# Editing a nanobody against a PAAR domain-containing protein

The target is a PAAR domain-containing protein from Pseudomonas kielensis.

Target sequence: MRRYNITVGAKTTVNGTVRTGYGSWTIDGQAIACEGDEVECPACDSTGVIVCDGPHLPELMGGRAAALDGDLCHCKCDPPPRLIANQTTIIAS

Starting nanobody, numbered sequentially along the chain: QVQLQESGGGLVQAGGSLRLSCAASRSIDSFLSMNWYRQPPGMQRELVATITRDGDTDYADSVKGRFTISRDRARNTVYLQMNSLKPEDTGVYYCNAVYADYGTKTLNGYWGQGTQVTVSS

Folding the sequences together gives this model.
């Protein structure tokens, strides 16, 4: 199934929070997050980065793939937590 | 600004078929995708099927092989053909269209008002 875009404020499976959005594109006023964006992770007390997992569509927003529901948070946690979309209106195309 | 109107819902016995329609107030080629969602009673809304501007389709695992999304560009309409219906397919079905506004750099989602589908055992 196609996957939802991630915006700033989205949580991870261990209650981490996406903090940055690389591009200037938004959904409902929230910046769209991309690969390399920062995730604060309280479970391991570190700042992780988004790493795309699986197929991703061509980037729309100036050089990075848009993050999708289920992408990885590379922080100190092992295994890496996964992102959980905070919106269910926009499917990545 | 964009209006979507669903139709074709109703009551049907298990094993039956329905075809839902979603008429758009503008060219469906202007959207990045058009999608069907459903909301079962007491549950959250879930994505059922998608069709992209290029014509690629995708389905939730629970409906693969039974549901088909299609479109008629001349009528600005997207369809959901639902075959082999089960009681768990019961819910309100919503049409959704995704639009990229390059002027504001916003991805917008538009929703219809929904059409009820009830599958009796």
């Amino acid at each position: 199934m196609r996957r939802y875009n991630i915006t700033v404020g989205a949580k991870t499976t261990v209650n981490g929070t996406v903090r940055t959005g690389y591009g200037s594109w938004t959904i409902d006023g929230q910046a769209i997050a991309c690969e390399g964006d920062e995730v604060e992770c309280p479970a391991c007390d570190s700042t992780g980065v988004i790493v795309c997992d699986g197929p991703h569509l061509p980037e729309l927003m100036g050089g990075r793939a848009a993050a999708l529901d289920g992408d990885l948070c590379h922080c100190k946690c092992d295994p890496p937590p996964r992102l959980i979309a905070n919106q269910t209106t926009i499917i990545a195309s | 600004q964009v209006q979507l109107q669903e139709s074709g819902g109703g009551l049907v016995q298990a094993g039956g078929s329905l075809r839902l329609s979603c008429a758009a107030s503008r060219s469906i080629d202007s959207f990045l995708s058009m999608n069907w969602y459903r909301q079962p009673p007491g549950m959250q809304r879930e994505l059922v099927a998608t069709i992209t501007r290029d014509g690629d389709t995708d389905y939730a695992d629970s409906v693969k092989g039974r549901f088909t999304i299609s479109r008629d560009r001349a009528r600005n309409t997207v369809y959901l053909q639902m075959n082999s219906l089960k009681p768990e397919d019961t819910g309100v079905y919503y049409c959704n269209a995704v639009y990229a506004d390059y002027g504001t750099k916003t991805l917008n989602g538009y929703w219809g008002q929904g059409t009820q589908v009830t599958v009796s055992s």

All structures and binding changes described here are computational predictions, not experimental observations.

## CDR3 and the surface around target Trp25

Binder Leu107 packs against target Trp25, Ile27, Ile32 and Ile90 and shares a backbone hydrogen bond with Thr26. What happens with Leu107 to Asp?

Prediction: The variant greatly underperforms the starting design in silico, so the start remains the current lead. No reliable pose emerges, probably because a charged carboxylate is costly to bury among hydrophobic residues.

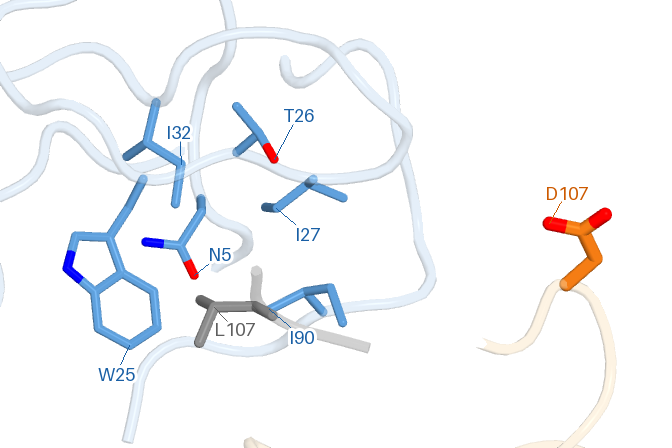
Leu107 to Asp is overlaid on the earlier pose, with the old side chain gray, the new one orange and target residues, including Trp25, Ile27 and Ile90, blue. Dashes in these pictures mark polar contacts in a single prediction; the description keeps to bonds found in a majority of the models.

Binder Asp101 only grazes target Trp25. How does Asp101 to Val fare?

Prediction: It comes out far behind in the prediction and is dropped. The model cannot place the binder confidently, which so slight a contact does not explain.

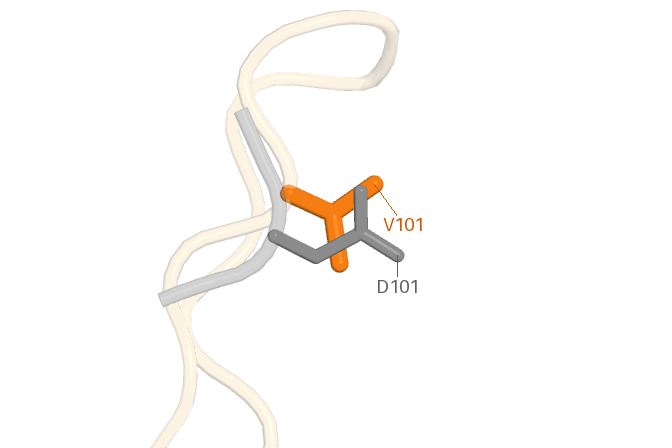
Asp101 to Val is shown, with no target residue close enough to draw.

Binder Asp56 brushes target Arg2, Leu107 fills the patch beside Trp25, and Gly109 skims Thr89 and Ile90. What follows from Asp56 to Tyr, Leu107 to Pro and Gly109 to Tyr?

Prediction: The combination is predicted to be very harmful and is discarded. Its pose is uncertain. Proline may disrupt the backbone pairing with target Thr26, though no edit is isolated.

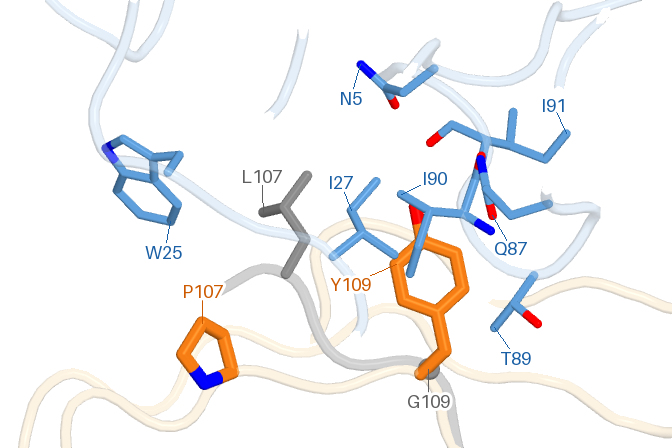
Leu107 to Pro and Gly109 to Tyr are overlaid on the earlier pose near target Trp25, Thr89 and Ile90.

## The two ends of the target chain

Binder Leu32 in CDR1 lightly contacts target Ser93, as Thr52 in CDR2 does Arg2. What is the effect of Leu32 to Gln with Thr52 to Val?

Prediction: This variant outperforms the start in silico and becomes the current lead. Val52 packs against target Arg2 and Ser93, while Gln32 stays marginal. Arg2 also gains a salt bridge from binder Asp56 and packing from Asp58. Valine may suit the arginine's nonpolar stem, but the two edits are not separated.

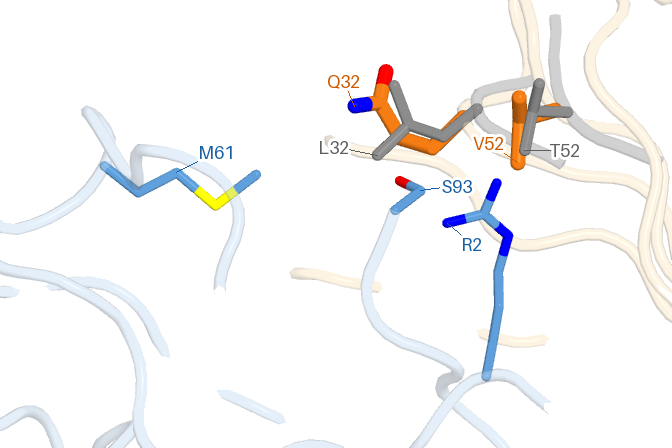
Thr52 to Val and Leu32 to Gln appear with target Arg2, Met61 and Ser93.

Binder Asp58 lies against target Met1 and Arg2, hydrogen-bonding to the Arg2 backbone, and Tyr59 grazes Met1. Binder Lys105 rests on target Ser24 and Trp25, with hydrogen bonds to Ser24 and the Thr26 backbone. What about Asp58 to Val, Tyr59 to Val and Lys105 to Met?

Prediction: By the model, this variant is far less likely to bind than the current lead, which stays. It has no dependable pose, perhaps because side-chain hydrogen bonds vanish at two separate sites.

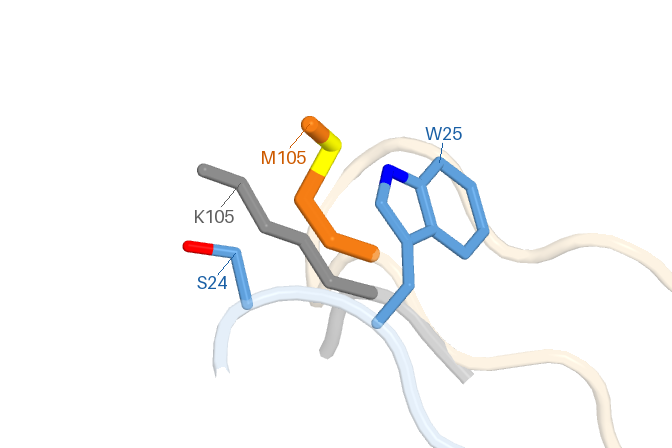
Lys105 to Met is shown beside target Ser24 and Trp25.

Binder Val98 in CDR3 sits against target Ile90. What does Val98 to Asn do?

Prediction: The edit is predicted to be helpful and joins the current lead. Asn98 keeps the Ile90 contact and adds hydrogen bonds to the backbone of target Thr89 and Ile91. Its amide probably satisfies backbone groups that valine cannot.

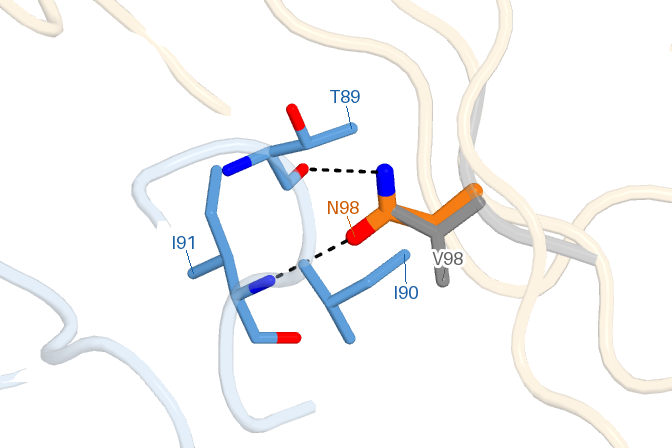
Val98 to Asn is shown with target Thr89, Ile90 and Ile91.

Binder Val52 contacts target Arg2, Asn98 bonds to Thr89 and Ile91, and Gly103 has no lasting contact. How do Val52 to Thr, Asn98 to Val and Gly103 to Glu compare with the current lead?

Prediction: They come out behind in the prediction and are not kept. Thr52 only brushes the target, Val98 lacks the backbone bonds, and Glu103 finds no steady partner. The two reversions plausibly account for the decline.

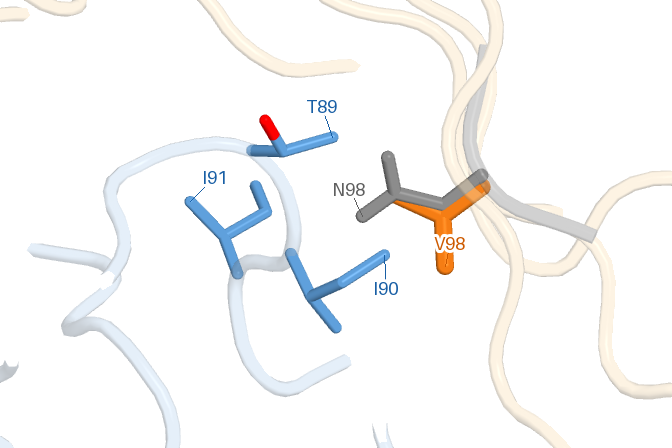
Asn98 to Val is shown with target Thr89, Ile90 and Ile91.

Binder Gln32 skims target Ser93, while Asn98 engages Thr89 through Ile91. What results from Gln32 to Leu with Asn98 to Gly?

Prediction: The pair underperforms badly in silico, leaving the current lead in place. No convincing pose is found. Glycine removes both the amide and its packing, a likely cause, though it is not tested alone.

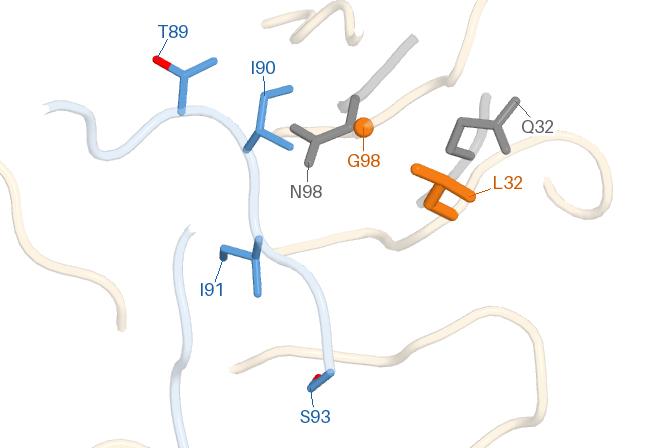
Asn98 to Gly and Gln32 to Leu appear with target Thr89, Ile90, Ile91 and Ser93.

Binder Gln32 and Asn96 just reach target Ser93 and Thr89, respectively, and Tyr99 has no steady contact. What about Gln32 to Leu, Asn96 to Ser and Tyr99 to Leu?

Prediction: The variant is more likely to bind, by the model, and becomes the current lead. Leu32 still only grazes Ser93, and neither Ser96 nor Leu99 holds a target contact, so the contacts do not explain the gain.

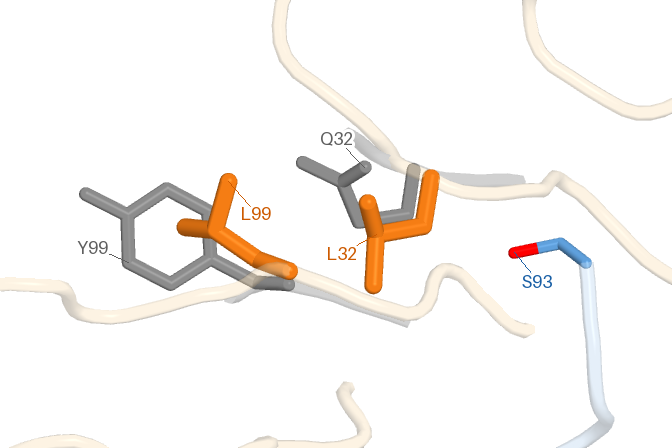
Gln32 to Leu and Tyr99 to Leu are shown with target Ser93.

Binder Ser33 has no stable contact, Asn35 leans on target Ile91, and Gly109 skims Thr89 and Ile90. How do Ser33 to Phe, Asn35 to Ile and Gly109 to Arg fare?

Prediction: Together they are predicted to be very harmful, and none is retained. The binder's placement becomes uncertain, possibly because larger side chains crowd the interface.

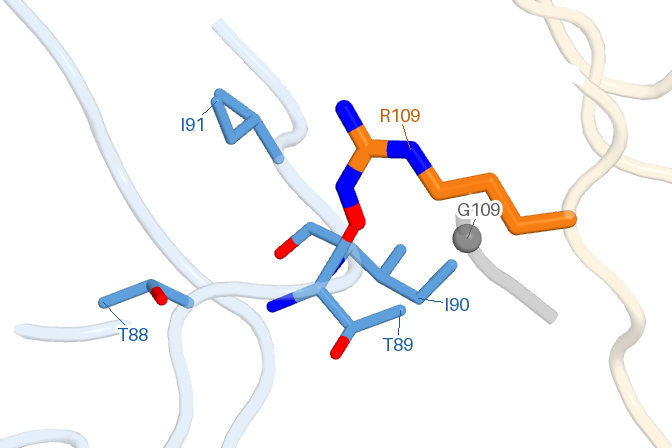
Gly109 to Arg is shown near target Thr88 through Ile91.

## The CDR2 and CDR3 sides of the interface

Binder Asp58 now packs against target Met1 and Arg2 and hydrogen-bonds to both backbones. Its neighbours Asp56 and Tyr59 brush Arg2 and Met1, respectively. What follows from Asp56 to Ala, Asp58 to Glu and Tyr59 to Ile?

Prediction: The variant falls far behind in the prediction and is set aside. Glu58 contacts target Met1 and Arg3 without the hydrogen bonds, Ala56 loses touch, Ile59 stays marginal, and Leu107 picks up target Met61. Glutamate may be too long for the backbone bonds, though the other edits could contribute.

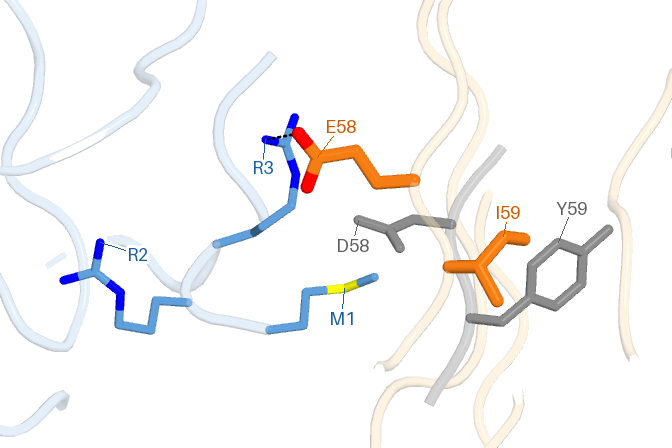
Asp58 to Glu and Tyr59 to Ile appear with target Met1, Arg2 and Arg3.

Binder Asp58 holds target Met1 and Arg2, Lys105 runs along Ser24 to Thr26, and Leu107 occupies the hydrophobic patch. What happens with Asp58 to Arg, Lys105 to Phe and Leu107 to Met?

Prediction: Binding is far less likely, by the model, and the current lead stands. There is no trustworthy pose. A positive charge beside target Arg2 and a lost bond to Ser24 are both plausible causes.

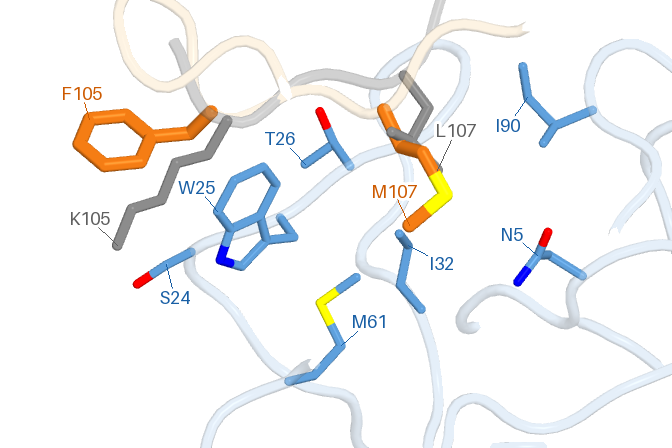
Leu107 to Met and Lys105 to Phe appear with target residues including Ser24, Trp25 and Ile90.

Binder Gly109 makes only glancing contact with target Thr89 and Ile90. What does Gly109 to Trp do alone?

Prediction: It underperforms severely in silico and is rejected. The model settles on no clear pose. Tyrosine and arginine here also appear in poor variants, suggesting that the position lacks room or needs glycine's backbone flexibility.

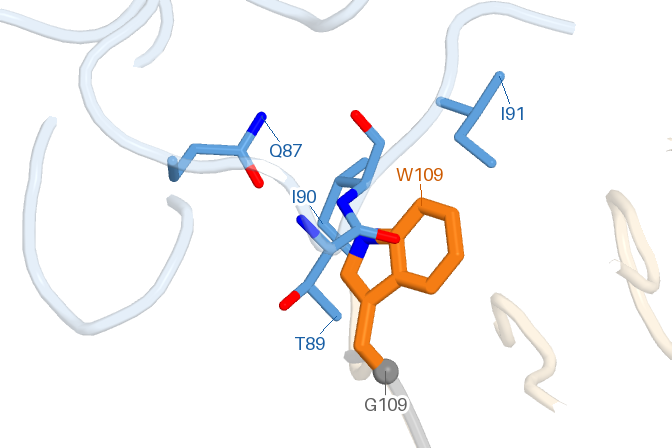
Gly109 to Trp is overlaid on the earlier pose beside target Gln87, Thr89, Ile90 and Ile91.

Binder Leu32 grazes target Ser93, and Val52 packs against Arg2 and Ser93. How do Leu32 to Ile and Val52 to Ser fare?

Prediction: The pair is predicted to be harmful and is not carried forward. Binder Ile32 remains peripheral, while Ser52 scarcely reaches Arg2. As with threonine, a polar side chain at 52 seems to pack less well than valine.

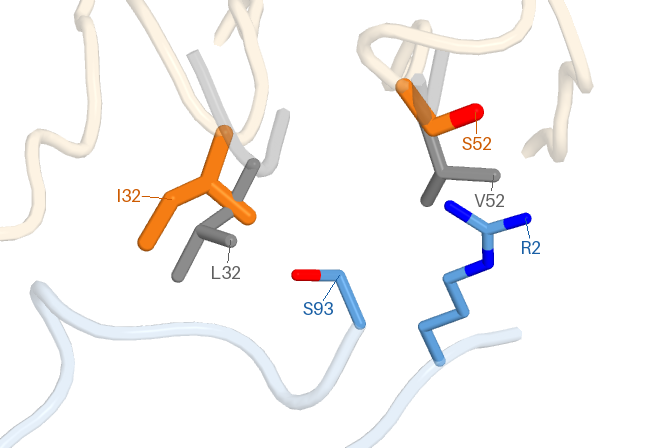
Val52 to Ser and Leu32 to Ile are shown with target Arg2 and Ser93.

Binder Tyr59 brushes target Met1, Asp101 brushes Trp25, and Leu107 sits among Trp25, Ile27, Ile32 and Ile90. What about Tyr59 to Leu, Asp101 to Glu and Leu107 to Phe?

Prediction: This variant comes out far behind in the prediction and is dropped. Leu59 loses contact and Glu101 stays marginal. Phe107 keeps leucine's partners and adds target Asn5, Leu60 and Met61. Elsewhere, binder Ser33 bonds to the target Ile91 backbone and Leu47 reaches Arg2, but Asn35 and Tyr37 lose their packing against Ile91, as does Thr50 against Arg2. The larger ring may shift the whole binder, although it is not tested alone.

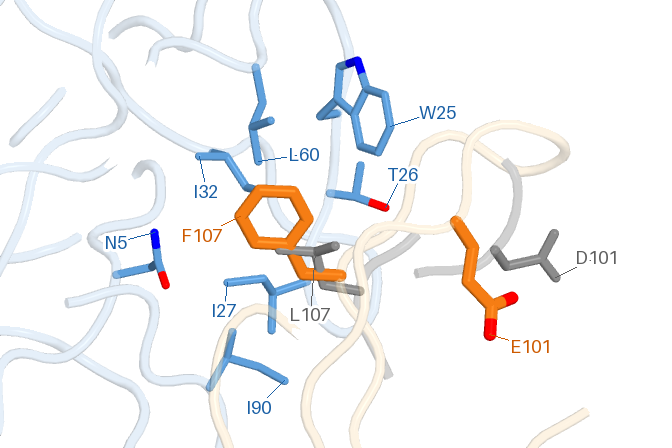
Leu107 to Phe and Asp101 to Glu appear with target residues including Asn5, Trp25, Leu60 and Ile90.

Binder Asp58 both packs against and hydrogen-bonds to target Met1 and Arg2. What is the effect of Asp58 to Gly?

Prediction: This single edit makes binding far less likely, by the model, and is discarded. Gly58 keeps no steady contact, which suggests that aspartate's hold on the start of the target chain matters greatly.

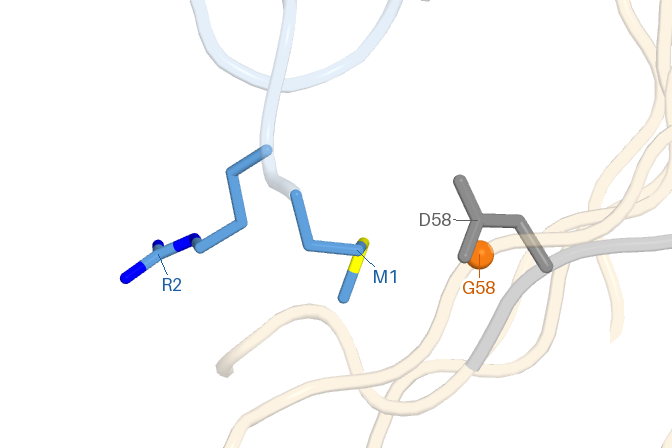
Asp58 to Gly is shown with target Met1 and Arg2.

Binder Thr50 in CDR2 rests against target Arg2. How does Thr50 to Gln fare?

Prediction: It greatly underperforms the current lead in silico and is not kept. Gln50 makes only faint contact with target Arg2, Ile91 and Ala92, so the longer side chain probably fits less snugly.

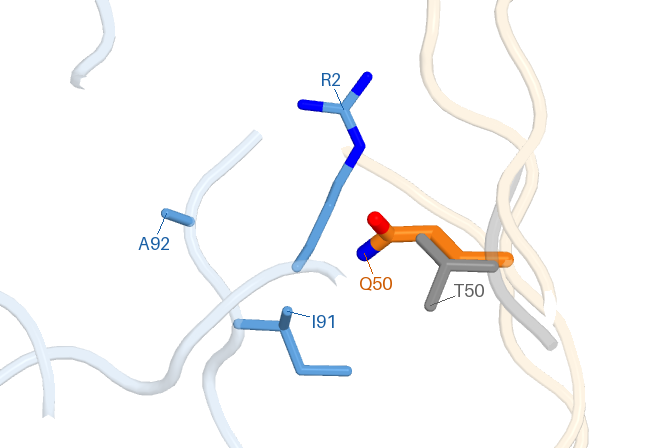
Thr50 to Gln is shown with target Arg2, Ile91 and Ala92.

Binder Thr106 skims target Trp25 and Thr26, next to Leu107 in its hydrophobic patch. What results from Thr106 to Ile with Leu107 to Asn?

Prediction: These edits are predicted to be very harmful, and the current lead is unchanged. No reliable pose emerges. Asparagine is close to leucine in size, so its polarity is a likely problem, though Ile106 may contribute.

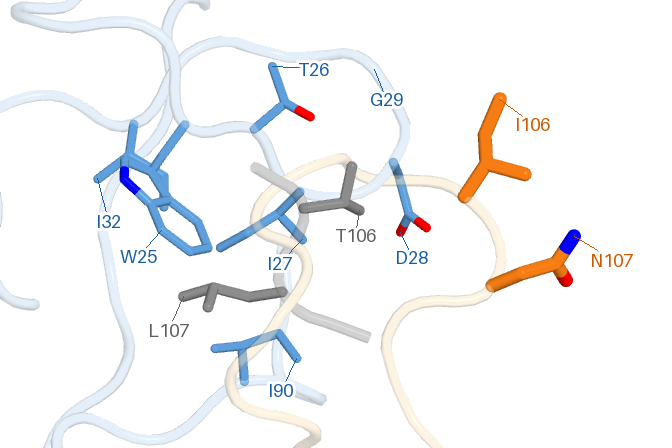
Leu107 to Asn and Thr106 to Ile are overlaid on the earlier pose near target Trp25, Thr26, Ile27 and Ile90.

## The whole interface

The best design overall carries Thr52 to Val, Asn96 to Ser, Val98 to Asn and Tyr99 to Leu. It comes out far ahead of the start in the prediction, with a confidently modelled interface.

Final sequence: QVQLQESGGGLVQAGGSLRLSCAASRSIDSFLSMNWYRQPPGMQRELVATIVRDGDTDYADSVKGRFTISRDRARNTVYLQMNSLKPEDTGVYYCSANLADYGTKTLNGYWGQGTQVTVSS

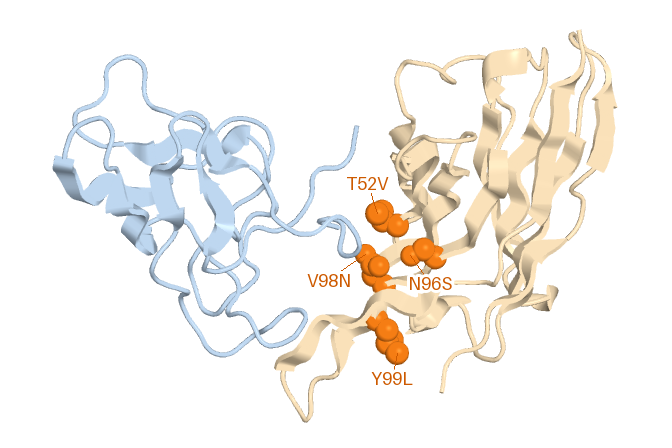
The final complex shows the target in pale blue and the binder in pale orange, with side chains that differ from the start as orange spheres.

The predictions favor a binder that engages three loop regions of this target. At target Met1 and Arg2, they favor Asp58 for backbone hydrogen bonds, with compact Thr50 and nonpolar Val52 for packing. Along target Thr88 to Ile91, they favor a small amide, Asn98, that bonds to the backbone, amid contacts from binder Asn35, Tyr37, Leu47 and Trp111. Around target Trp25, they favor a medium-sized aliphatic residue, Leu107, accompanied by binder Ala100, Tyr102 and Lys105.

Single edits argue against burying an acid at binder position 107, removing the side chain at 58, lengthening it at 50 or adding bulk at 109. Asp101 also seems worth keeping despite its slight contact. Combined edits warn, less directly, against polar residues at 52, glycine at 98, hydrophobic replacements for Lys105, and the other substitutes tried for Asp58 and Leu107, even one that touches more of the target.